Mutating an antibody against a thioredoxin-like protein

The target, a thioredoxin-like negative regulator of GroEL from Burkholderiales (possibly one domain of it): MSAVLDLYCLCAEWCGTCREVRPTLEGLAAADAGLRLQWVDIEDEAERVGDLDIETFPTLLLAQGEQVLFFGPSLPQEAALRQLVLRAQEGRALQGAEPQAQALLQRLRG

The starting antibody Fv: VH: DVQLQESGPGLVKPSQSLSLTCTVTGYSSTKRIILNWIRQFPGNELEWMGYISYRGRTNYNPSLKSRISITRDTSKNQFFLQLNPVTTEDTATYYCARRPADIYDSHYWGQGTLVTVSA VL: DIKMTQSPSLMSASPGEKVTMTCSASSSIVIVYWYQQKPRSSPKPWIYLNSFLYSGVPARFSGSGSGTSYSLTISSMEAEDAATYYCQQTGNGVTTFGAGTKLEIK

Backbone model:
């Protein structure tokens, strides 16, 4: 448990799929002490999100400490979310570790 | 039902400006859609031109960035494409296409409008 | 930009044959969309989220894939399936399309 995976779910209140996926993510985090869920409403948290446009919801940022492991839209099905988490917990950068995602992580952490 | 309707001139002369309008009906708020402009050349190649997001931000294909402007009028549910200047290589069928930000919502394309650029 | 490479560019199939076409991404992506286009018509949304069929799409169609490799499969070719199929991705904020696979009936 020394390397906690942070999962930031970037979503909006008006997005029906976001509301549906939230219990799935909460369940994954409740079952895995190495996974920490942080829900980010892009309208309520606009300063933390910054100038970055989130094209599609849900969009996830997965990180260990200061390292972005995944940033991008996610398939909302539980099996897909579970596999993404498992692969990220291996500690390899999977996708989306560009400077804009790194900058977003710094805003979300600070 | 959501519908998209492209309108504008079908013929434009080289070095002039191409201006198209996309009108969205059956939806009361443009704040929650991403409106894309896509064109299809006579050889059937599809090219994404750019979008305007639900936050009003634009993102353009780098190859068009110096010539393209996408804007909107939310009071009329209208979206606008301007491409200036044009050449004969800009002859294409132009589509507006809606992508809702919610990943499960439907994508819709307009029927397209042919724009011919010739002297 | 992520380049999408469709293969083959042209193929033919007899009625009843299984058809598989592929779309390869130049780097790993998560979500691919597929469109069907017939002559003189706009592209029609066909498959979304890699494997979900849009309303009205026959059940003989399926989509699959992950990472850099995605495919569209028709379990049993029908004449009406003759069309050009395009894949699309929107990763990194830039949308790119494949060049298309033209499917003809034998």
């Amino acid at each position: 448990m020394s390397a906690v995976l942070d999962l930031y779910c970037l979503c909006a209140e008006w997005c029906g799929t976001c509301r549906e996926v939230r219990p799935t993510l909460e369940g994954l985090a409740a079952a895995d002490a190495g996974l920490r869920l942080q829900w980010v409403d892009i309208e309520d948290e606009a300063e933390r999100v910054g100038d970055l446009d989130i094209e599609t919801f849900p969009t996830l940022l997965l990180a260990q400490g200061e390292q972005v492991l995944f940033f991008g839209p996610s398939l909302p099905q539980e099996a897909a979310l579970r596999q993404l988490v498992l692969r990220a917990q291996e500690g390899r950068a999977l996708q989306g570790a560009e400077p804009q995602a790194q900058a977003l992580l710094q805003r979300l952490r600070g | 039902d959501v519908q998209l309707q492209e309108s504008g001139p079908g013929l434009v002369k080289p070095s002039q400006s191409l201006s198209l309008t996309c009108t969205v009906t059956g939806y009361s708020s443009t704040k929650r859609i991403i409106l894309n402009w896509i064109r299809q050349f006579p050889g059937n190649e599809l090219e994404w031109m750019g979008y305007i997001s639900y936050r009003g931000r634009t993102n353009y294909n780098p190859s068009l960035k110096s010539r393209i402007s996408i804007t909107r009028d939310t009071s009329k549910n209208q979206f606008f494409l301007q491409l200036n200047p044009v050449t004969t290589e800009d002859t294409a069928t132009y589509y507006c296409a809606r992508r809702p930000a919610d990943i499960y919502d439907s994508h819709y394309w307009g029927q397209g409008t042919l724009v011919t650029v010739s002297a | 930009d992520i380049k999408m490479t469709q293969s083959p560019s042209l193929m033919s199939a007899s009625p009843g044959e299984k058809v598989t076409m592929t779309c390869s991404a130049s780097s790993s992506i998560v979500i691919v969309y597929w469109y069907q286009q017939k002559p003189r018509s706009s592209p029609k949304p066909w498959i979304y989220l890699n494997s979900f069929l849009y309303s009205g799409v026959p059940a003989r169609f399926s989509g699959s894939g992950s990472g850099t490799s995605y495919s569209l499969t028709i379990s049993s070719m029908e004449a009406e399936d003759a069309a050009t199929y395009y894949c699309q991705q929107t990763g990194n904020g830039v949308t790119t399309f494949g060049a298309g696979t033209k499917l003809e009936i034998k």

The site is mostly loops. VH faces the stretch from Trp14 to Thr17 and an acidic segment running from Gly50 to Pro58, while VL lies over Pro73 and Leu75. Antibody residues are marked VH or VL and numbered sequentially along each chain; unmarked residues are the target's.

All structures and binding outcomes here are computed, and none has been measured. Each step mutates the best design so far, the incumbent, and is compared with it.

The first step combines VH Ala101 to Leu, VL Gly91 to Gln and VL Asn92 to Arg. The result is a better predicted binder and becomes the incumbent. VH Leu101 keeps the backbone hydrogen bond to Phe57, stays against Trp14 and also reaches Glu55. VL Gln91 only grazes Gln95, but VL Arg92 turns a faint contact with Glu98 into a salt bridge. Extra bulk and charge pairing may both contribute.

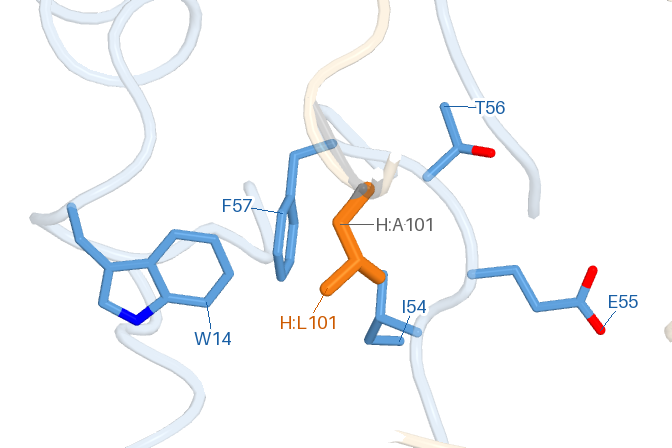
VH Ala101 to Leu beside Trp14, Glu55 and Phe57, with the old side chain gray, the new one orange and target residues blue. Each close-up shows one of several predicted models, with close polar atoms joined by dashes; the description keeps to bonds found in a majority of the models.

Next come VH Arg32 to Tyr and VL Val30 to Ile. Predicted binding is about the same, so the incumbent stays. Both new side chains inherit their predecessors' partners, Trp14 and Phe70 respectively, without finding others.

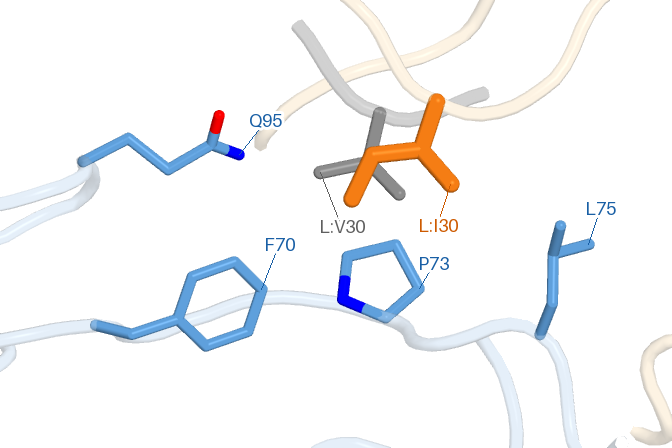
VL Val30 to Ile near Phe70, Pro73, Leu75 and Gln95.

With VH Tyr54 to Phe, VH Asp102 to Tyr and VL Ser28 to Gln, the modelled interaction gets far weaker, and no reliable binding arrangement emerges. In the incumbent, VH Asp102 hydrogen bonds to the Gly16 and Thr17 backbone and to the Thr17 side chain. A bulky ring probably cannot do that job, though the other mutations may share the blame.

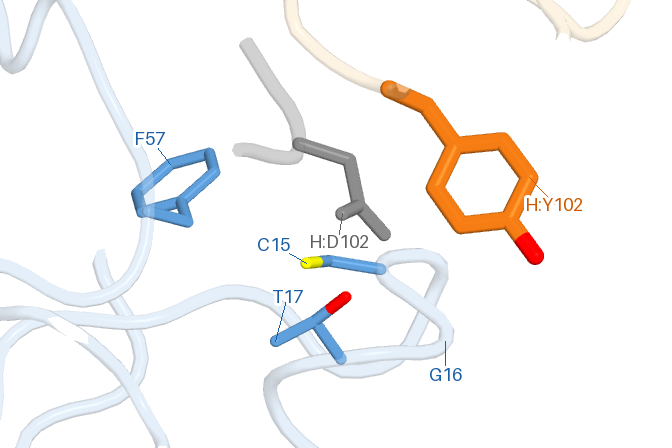
VH Asp102 to Tyr, overlaid on the incumbent's pose, near Cys15, Gly16 and Thr17.

Changing VL Thr90 to Arg, VL Gln91 to Ile and VL Arg92 to Asn makes little predicted difference and is not kept. VL Arg90 gains a salt bridge to Glu55 and a hydrogen bond to Thr56, while VL Asn92 reduces the Glu98 salt bridge to a hydrogen bond. The gain and loss may cancel.

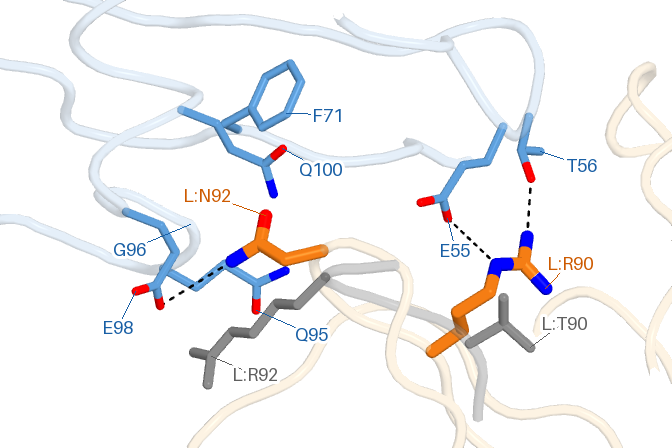
VL Arg92 to Asn and VL Thr90 to Arg, with Glu55, Thr56 and Glu98.

VH Ile34 to Phe, paired with VL Val30 to Ile, leaves the modelled interaction about level and the incumbent in place. The ring meets Glu55 as the old side chain did, and VL Ile30 adds Gln95 to its Phe70 contact without evident benefit.

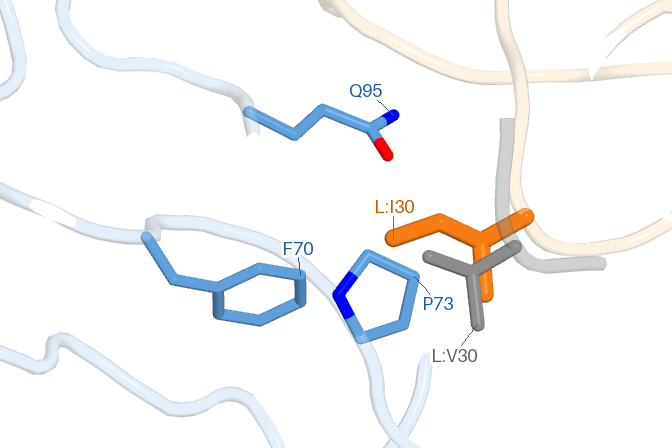
VL Val30 to Ile beside Phe70, Pro73 and Gln95.

VH Asp102 to Ser with VH Tyr104 to His is expected to hurt. VH His104 finds a hydrogen bond to Glu20, but VH Ser102 merely brushes the target, losing the hydrogen bonds to Gly16 and Thr17. Backbone NH groups at the start of a helix welcome a carboxylate, which may be why serine seems a poor stand-in.

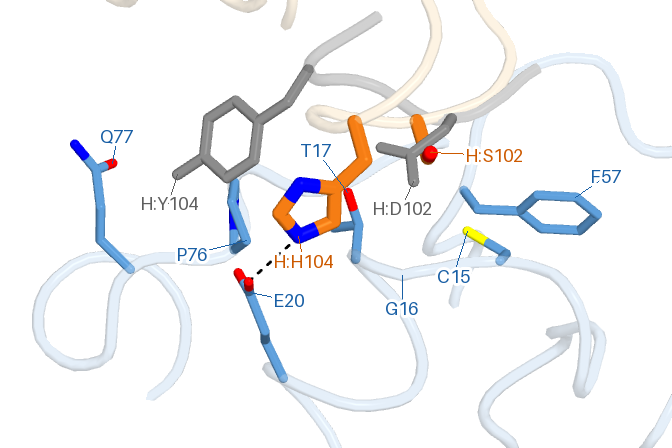
VH Asp102 to Ser and VH Tyr104 to His near Gly16, Thr17 and Glu20.

The next step makes VH Tyr104 to Arg and VL Val30 to Ile. The modelled interaction gets stronger, and both are carried forward. The tyrosine rested against Thr17; the arginine does too, while touching Pro76 and forming a salt bridge with Glu20. VL Ile30 adds Leu75, but since it featured in two neutral steps, the charge pair is the likelier cause.

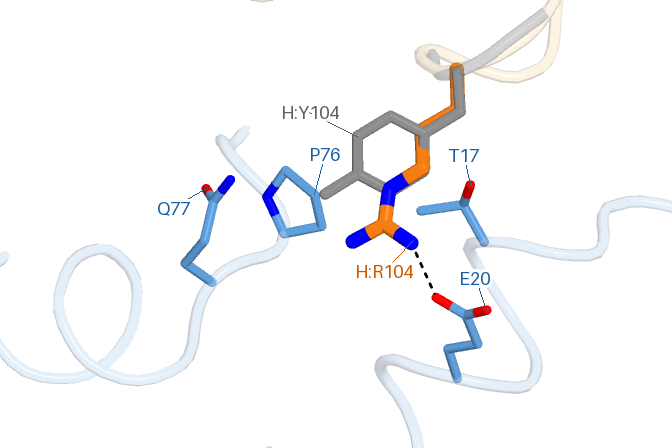
VH Tyr104 to Arg with Thr17, Glu20 and Pro76.

VH Arg55 to Lys and VH Arg104 to Ala give a poorer predicted binder. The lysine hydrogen bonds to the backbone of Gly50 and Leu52 but lacks the salt bridge to Asp53, and the alanine is too short to reach Glu20. Either lost charge pair could matter.

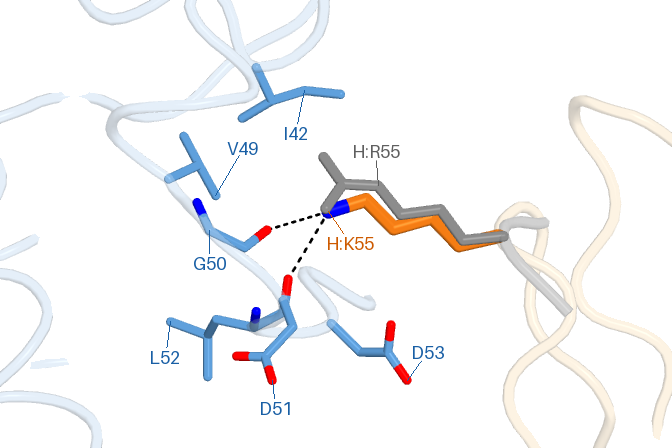
VH Arg55 to Lys near Gly50, Leu52 and Asp53.

After VH Arg32 to Lys and VH Ile103 to Leu, the modelled interaction is weaker. The lysine preserves the Trp14 contact and a salt bridge to Glu43. The leucine keeps Thr56, Pro58 and the backbone hydrogen bond to Phe57, exchanging contact with Thr17 for Phe57. Such small differences do not clearly explain the drop.

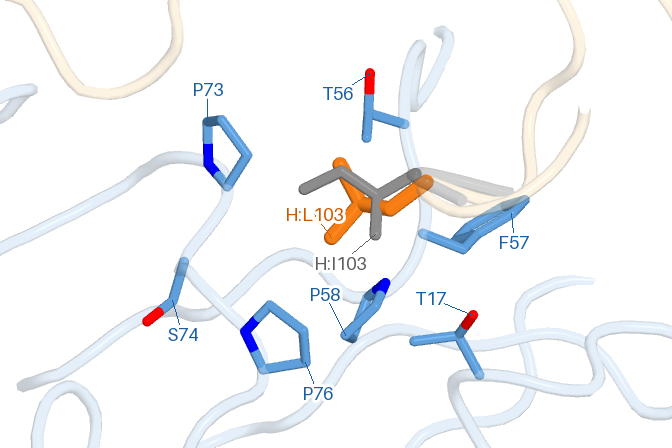
VH Ile103 to Leu among Thr17, Thr56, Phe57 and Pro58.

VH Ile103 to Trp together with VL Phe52 to Leu is expected to hurt. The tryptophan reaches Pro76 and still hydrogen bonds to Phe57, but leaves Pro58 and Thr17, suggesting a poor fit for so large a ring. VL Leu52 loses Gln77, and salt bridges to Asp51 and Asp53 disappear elsewhere.

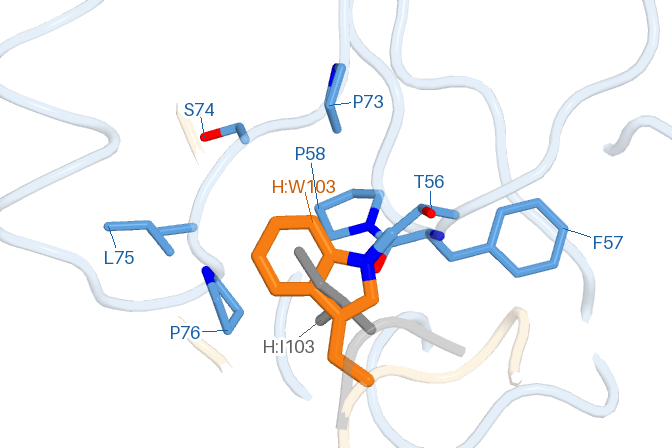
VH Ile103 to Trp near Thr56, Phe57, Pro58 and Pro76.

Combining VH Ile34 to Phe with VL Ile31 to Leu is predicted to change little, and the incumbent remains. VH Phe34 spreads from Glu55 onto Asp53 and Ile54, while VL Leu31 keeps Pro73 and Leu75. Both positions seem tolerant of a hydrophobic swap.

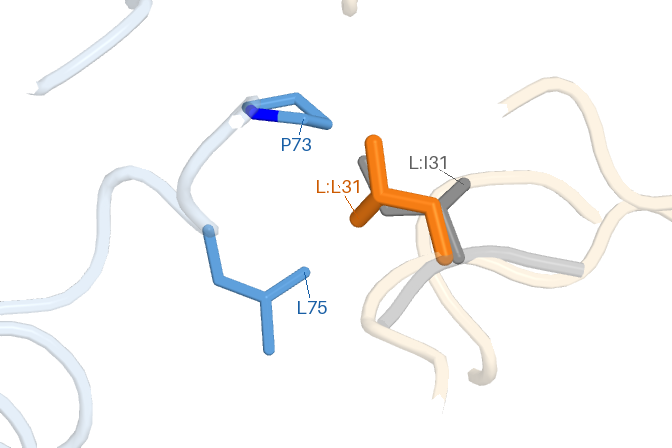
VL Ile31 to Leu beside Pro73 and Leu75.

VH Ile103 to Lys and VH Arg104 to Thr produce a far poorer predicted binder. The lysine takes over the Glu20 salt bridge but abandons Thr56, Phe57 and Pro58, and the threonine makes no lasting contact. VH Leu101 also loses its backbone bond to Phe57. Pairing with Glu20 apparently cannot make up for dislodging this loop.

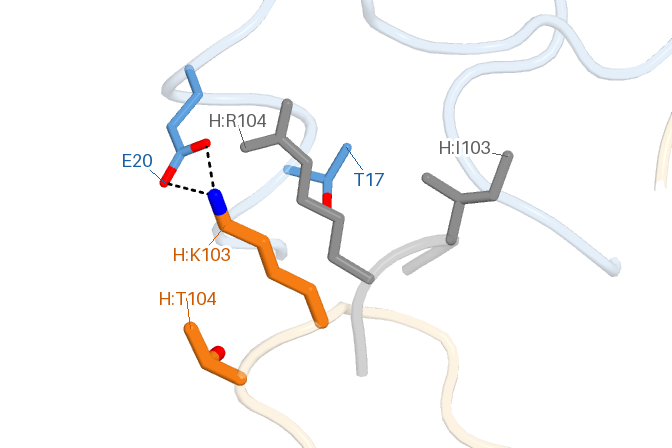
VH Ile103 to Lys and VH Arg104 to Thr near Thr17 and Glu20, with the incumbent overlaid on the new pose.

With VH Ile103 to Phe and VL Gly93 to Leu, the modelled interaction gets weaker. The ring touches Thr17 and Pro76 but gives up Thr56, Pro58 and the backbone bond to Phe57. VL Leu93 skims Glu55 just as glycine did, so suspicion falls on the ring's fit.

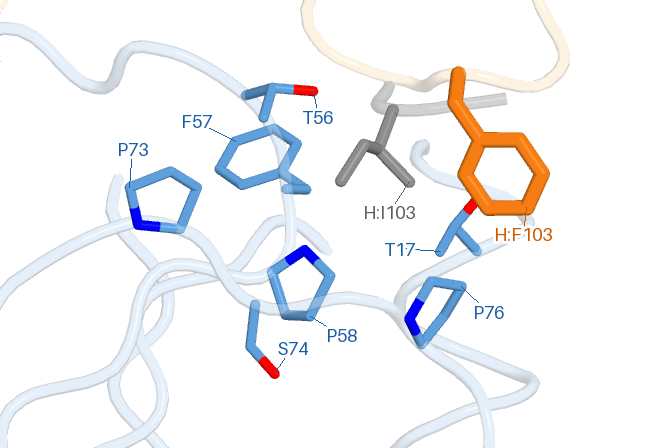
VH Ile103 to Phe among Thr17, Thr56, Phe57, Pro58 and Pro76.

VH Ser53 to Lys plus VH Arg104 to Leu is expected to hurt. The lysine upgrades a hydrogen bond with Asp53 to a salt bridge, but VH Arg55 loses its own to Asp53 and VH Arg57 its bridge to Asp51, perhaps through crowding of positive charges. The leucine keeps Thr17 and Pro76 but cannot pair with Glu20.

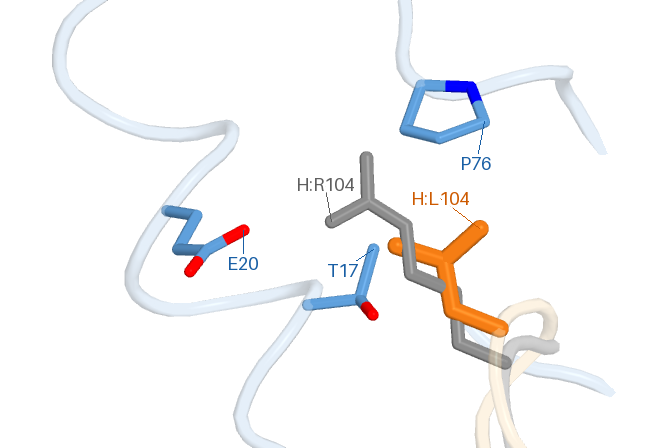
VH Arg104 to Leu with Thr17, Glu20 and Pro76.

VH His107 to Met and VL Thr90 to Leu yield a better predicted binder, the new incumbent. VL Thr90 hardly reached Glu55, whereas the leucine settles against Thr56, plausibly adding nonpolar contact. VH position 107 has no steady target contact before or after, so any contribution is probably indirect.

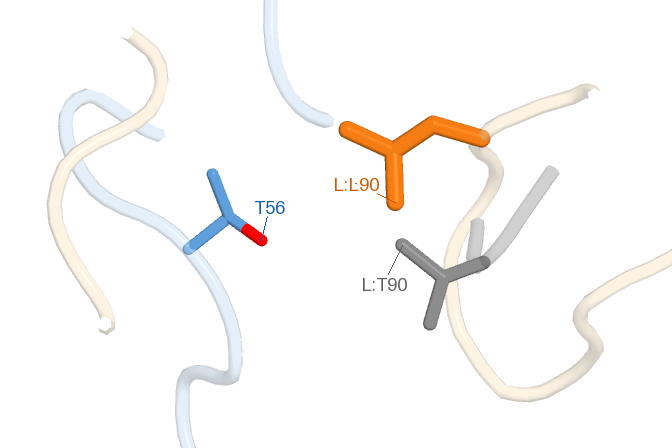
VL Thr90 to Leu beside Thr56.

VH Arg32 to Tyr, now with VL Asn50 to Ala, is expected to help, and both are kept. The tyrosine retains Trp14, adds Ile42 and replaces the Glu43 salt bridge with a hydrogen bond. VL Ala50 gives up a faint touch on Leu75. In the second step the same tyrosine reached only Trp14, so its value may depend on the surrounding design, or the alanine may be contributing.

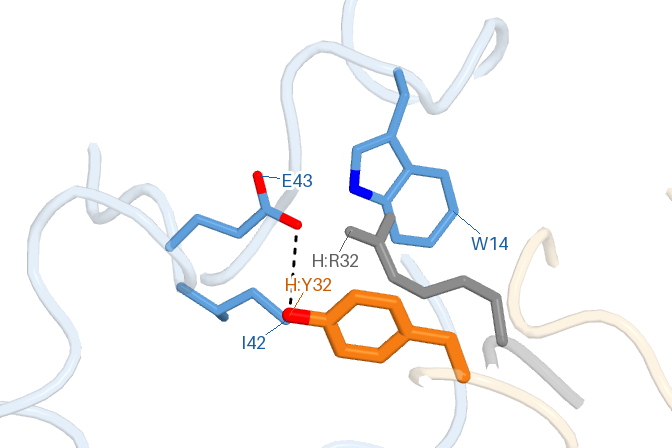
VH Arg32 to Tyr with Trp14, Ile42 and Glu43.

VH Tyr32 to Gln and VH Asp102 to Leu make the modelled interaction far weaker, leaving no trustworthy pose. The mutations remove the ring that lay against Trp14 and Ile42 and the carboxylate that bonded to Thr17. Leucine resembles aspartate in shape but its side chain cannot accept hydrogen bonds, a plausible part of the loss.

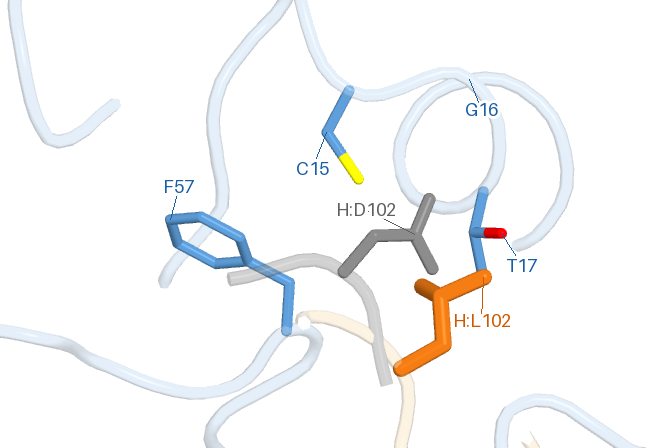
VH Asp102 to Leu, with Cys15, Gly16, Thr17 and Phe57.

VH Tyr51 to Phe, VH Arg57 to Leu and VL Leu49 to Asp give a much poorer predicted binder. VH Phe51 lacks the hydroxyl that bonded to Glu55, and VH Leu57 forfeits salt bridges to Asp51 and Asp53. VL Asp49 scarcely meets Leu75 and Pro76, nonpolar neighbours that the leucine covered. Each looks like a chemical mismatch.

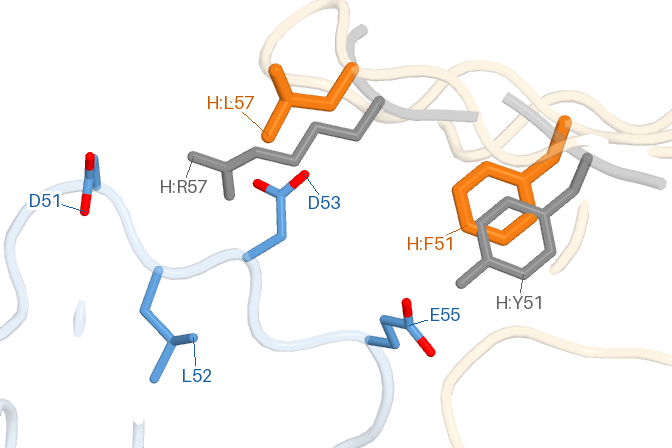
VH Arg57 to Leu and VH Tyr51 to Phe near Asp51, Asp53 and Glu55.

The best design is the incumbent from the sixteenth step, a far better predicted binder than the start, with a confidently modelled interface. It carries VH Tyr32, Leu101, Arg104 and Met107, and VL Ile30, Ala50, Leu90, Gln91 and Arg92.

Its sequence: VH: DVQLQESGPGLVKPSQSLSLTCTVTGYSSTKYIILNWIRQFPGNELEWMGYISYRGRTNYNPSLKSRISITRDTSKNQFFLQLNPVTTEDTATYYCARRPLDIRDSMYWGQGTLVTVSA VL: DIKMTQSPSLMSASPGEKVTMTCSASSSIIIVYWYQQKPRSSPKPWIYLASFLYSGVPARFSGSGSGTSYSLTISSMEAEDAATYYCQQLQRGVTTFGAGTKLEIK

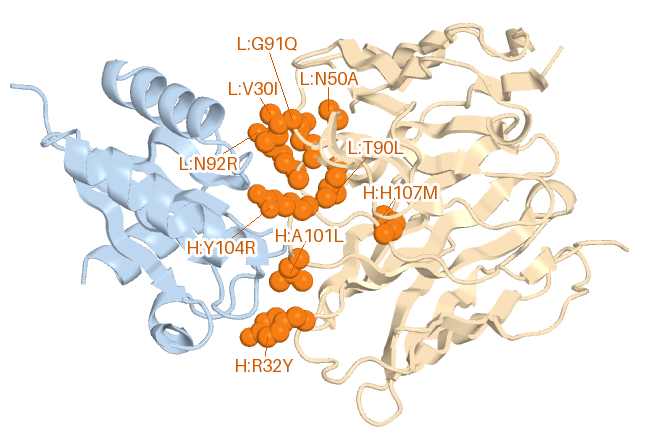
The final complex, with the target pale blue, the antibody pale orange and side chains that differ from the start as orange spheres.

Since mutations always came in groups, lessons about single positions are inferences. The predictions favor an interface centred on the third VH binding loop: VH Leu101 against Trp14, a carboxylate at VH 102 for Thr17, isoleucine at VH 103 against Thr56 and Pro58, and a long positive side chain at VH 104 for Glu20. VH 101 and 103 also pair with the Phe57 backbone.

Around that core, they favor arginines at VH 55 and 57 for Asp51 and Asp53, the VH Tyr51 hydroxyl for Glu55, tyrosine at VH 32 by Trp14 and Glu43, and nonpolar side chains at VL 30, 31 and 49 over Pro73, Leu75 and Pro76. They argue against replacing VH Asp102 or VH Ile103, dropping the charge at VH 104, crowding another positive charge beside Asp53, or placing an acid against Leu75.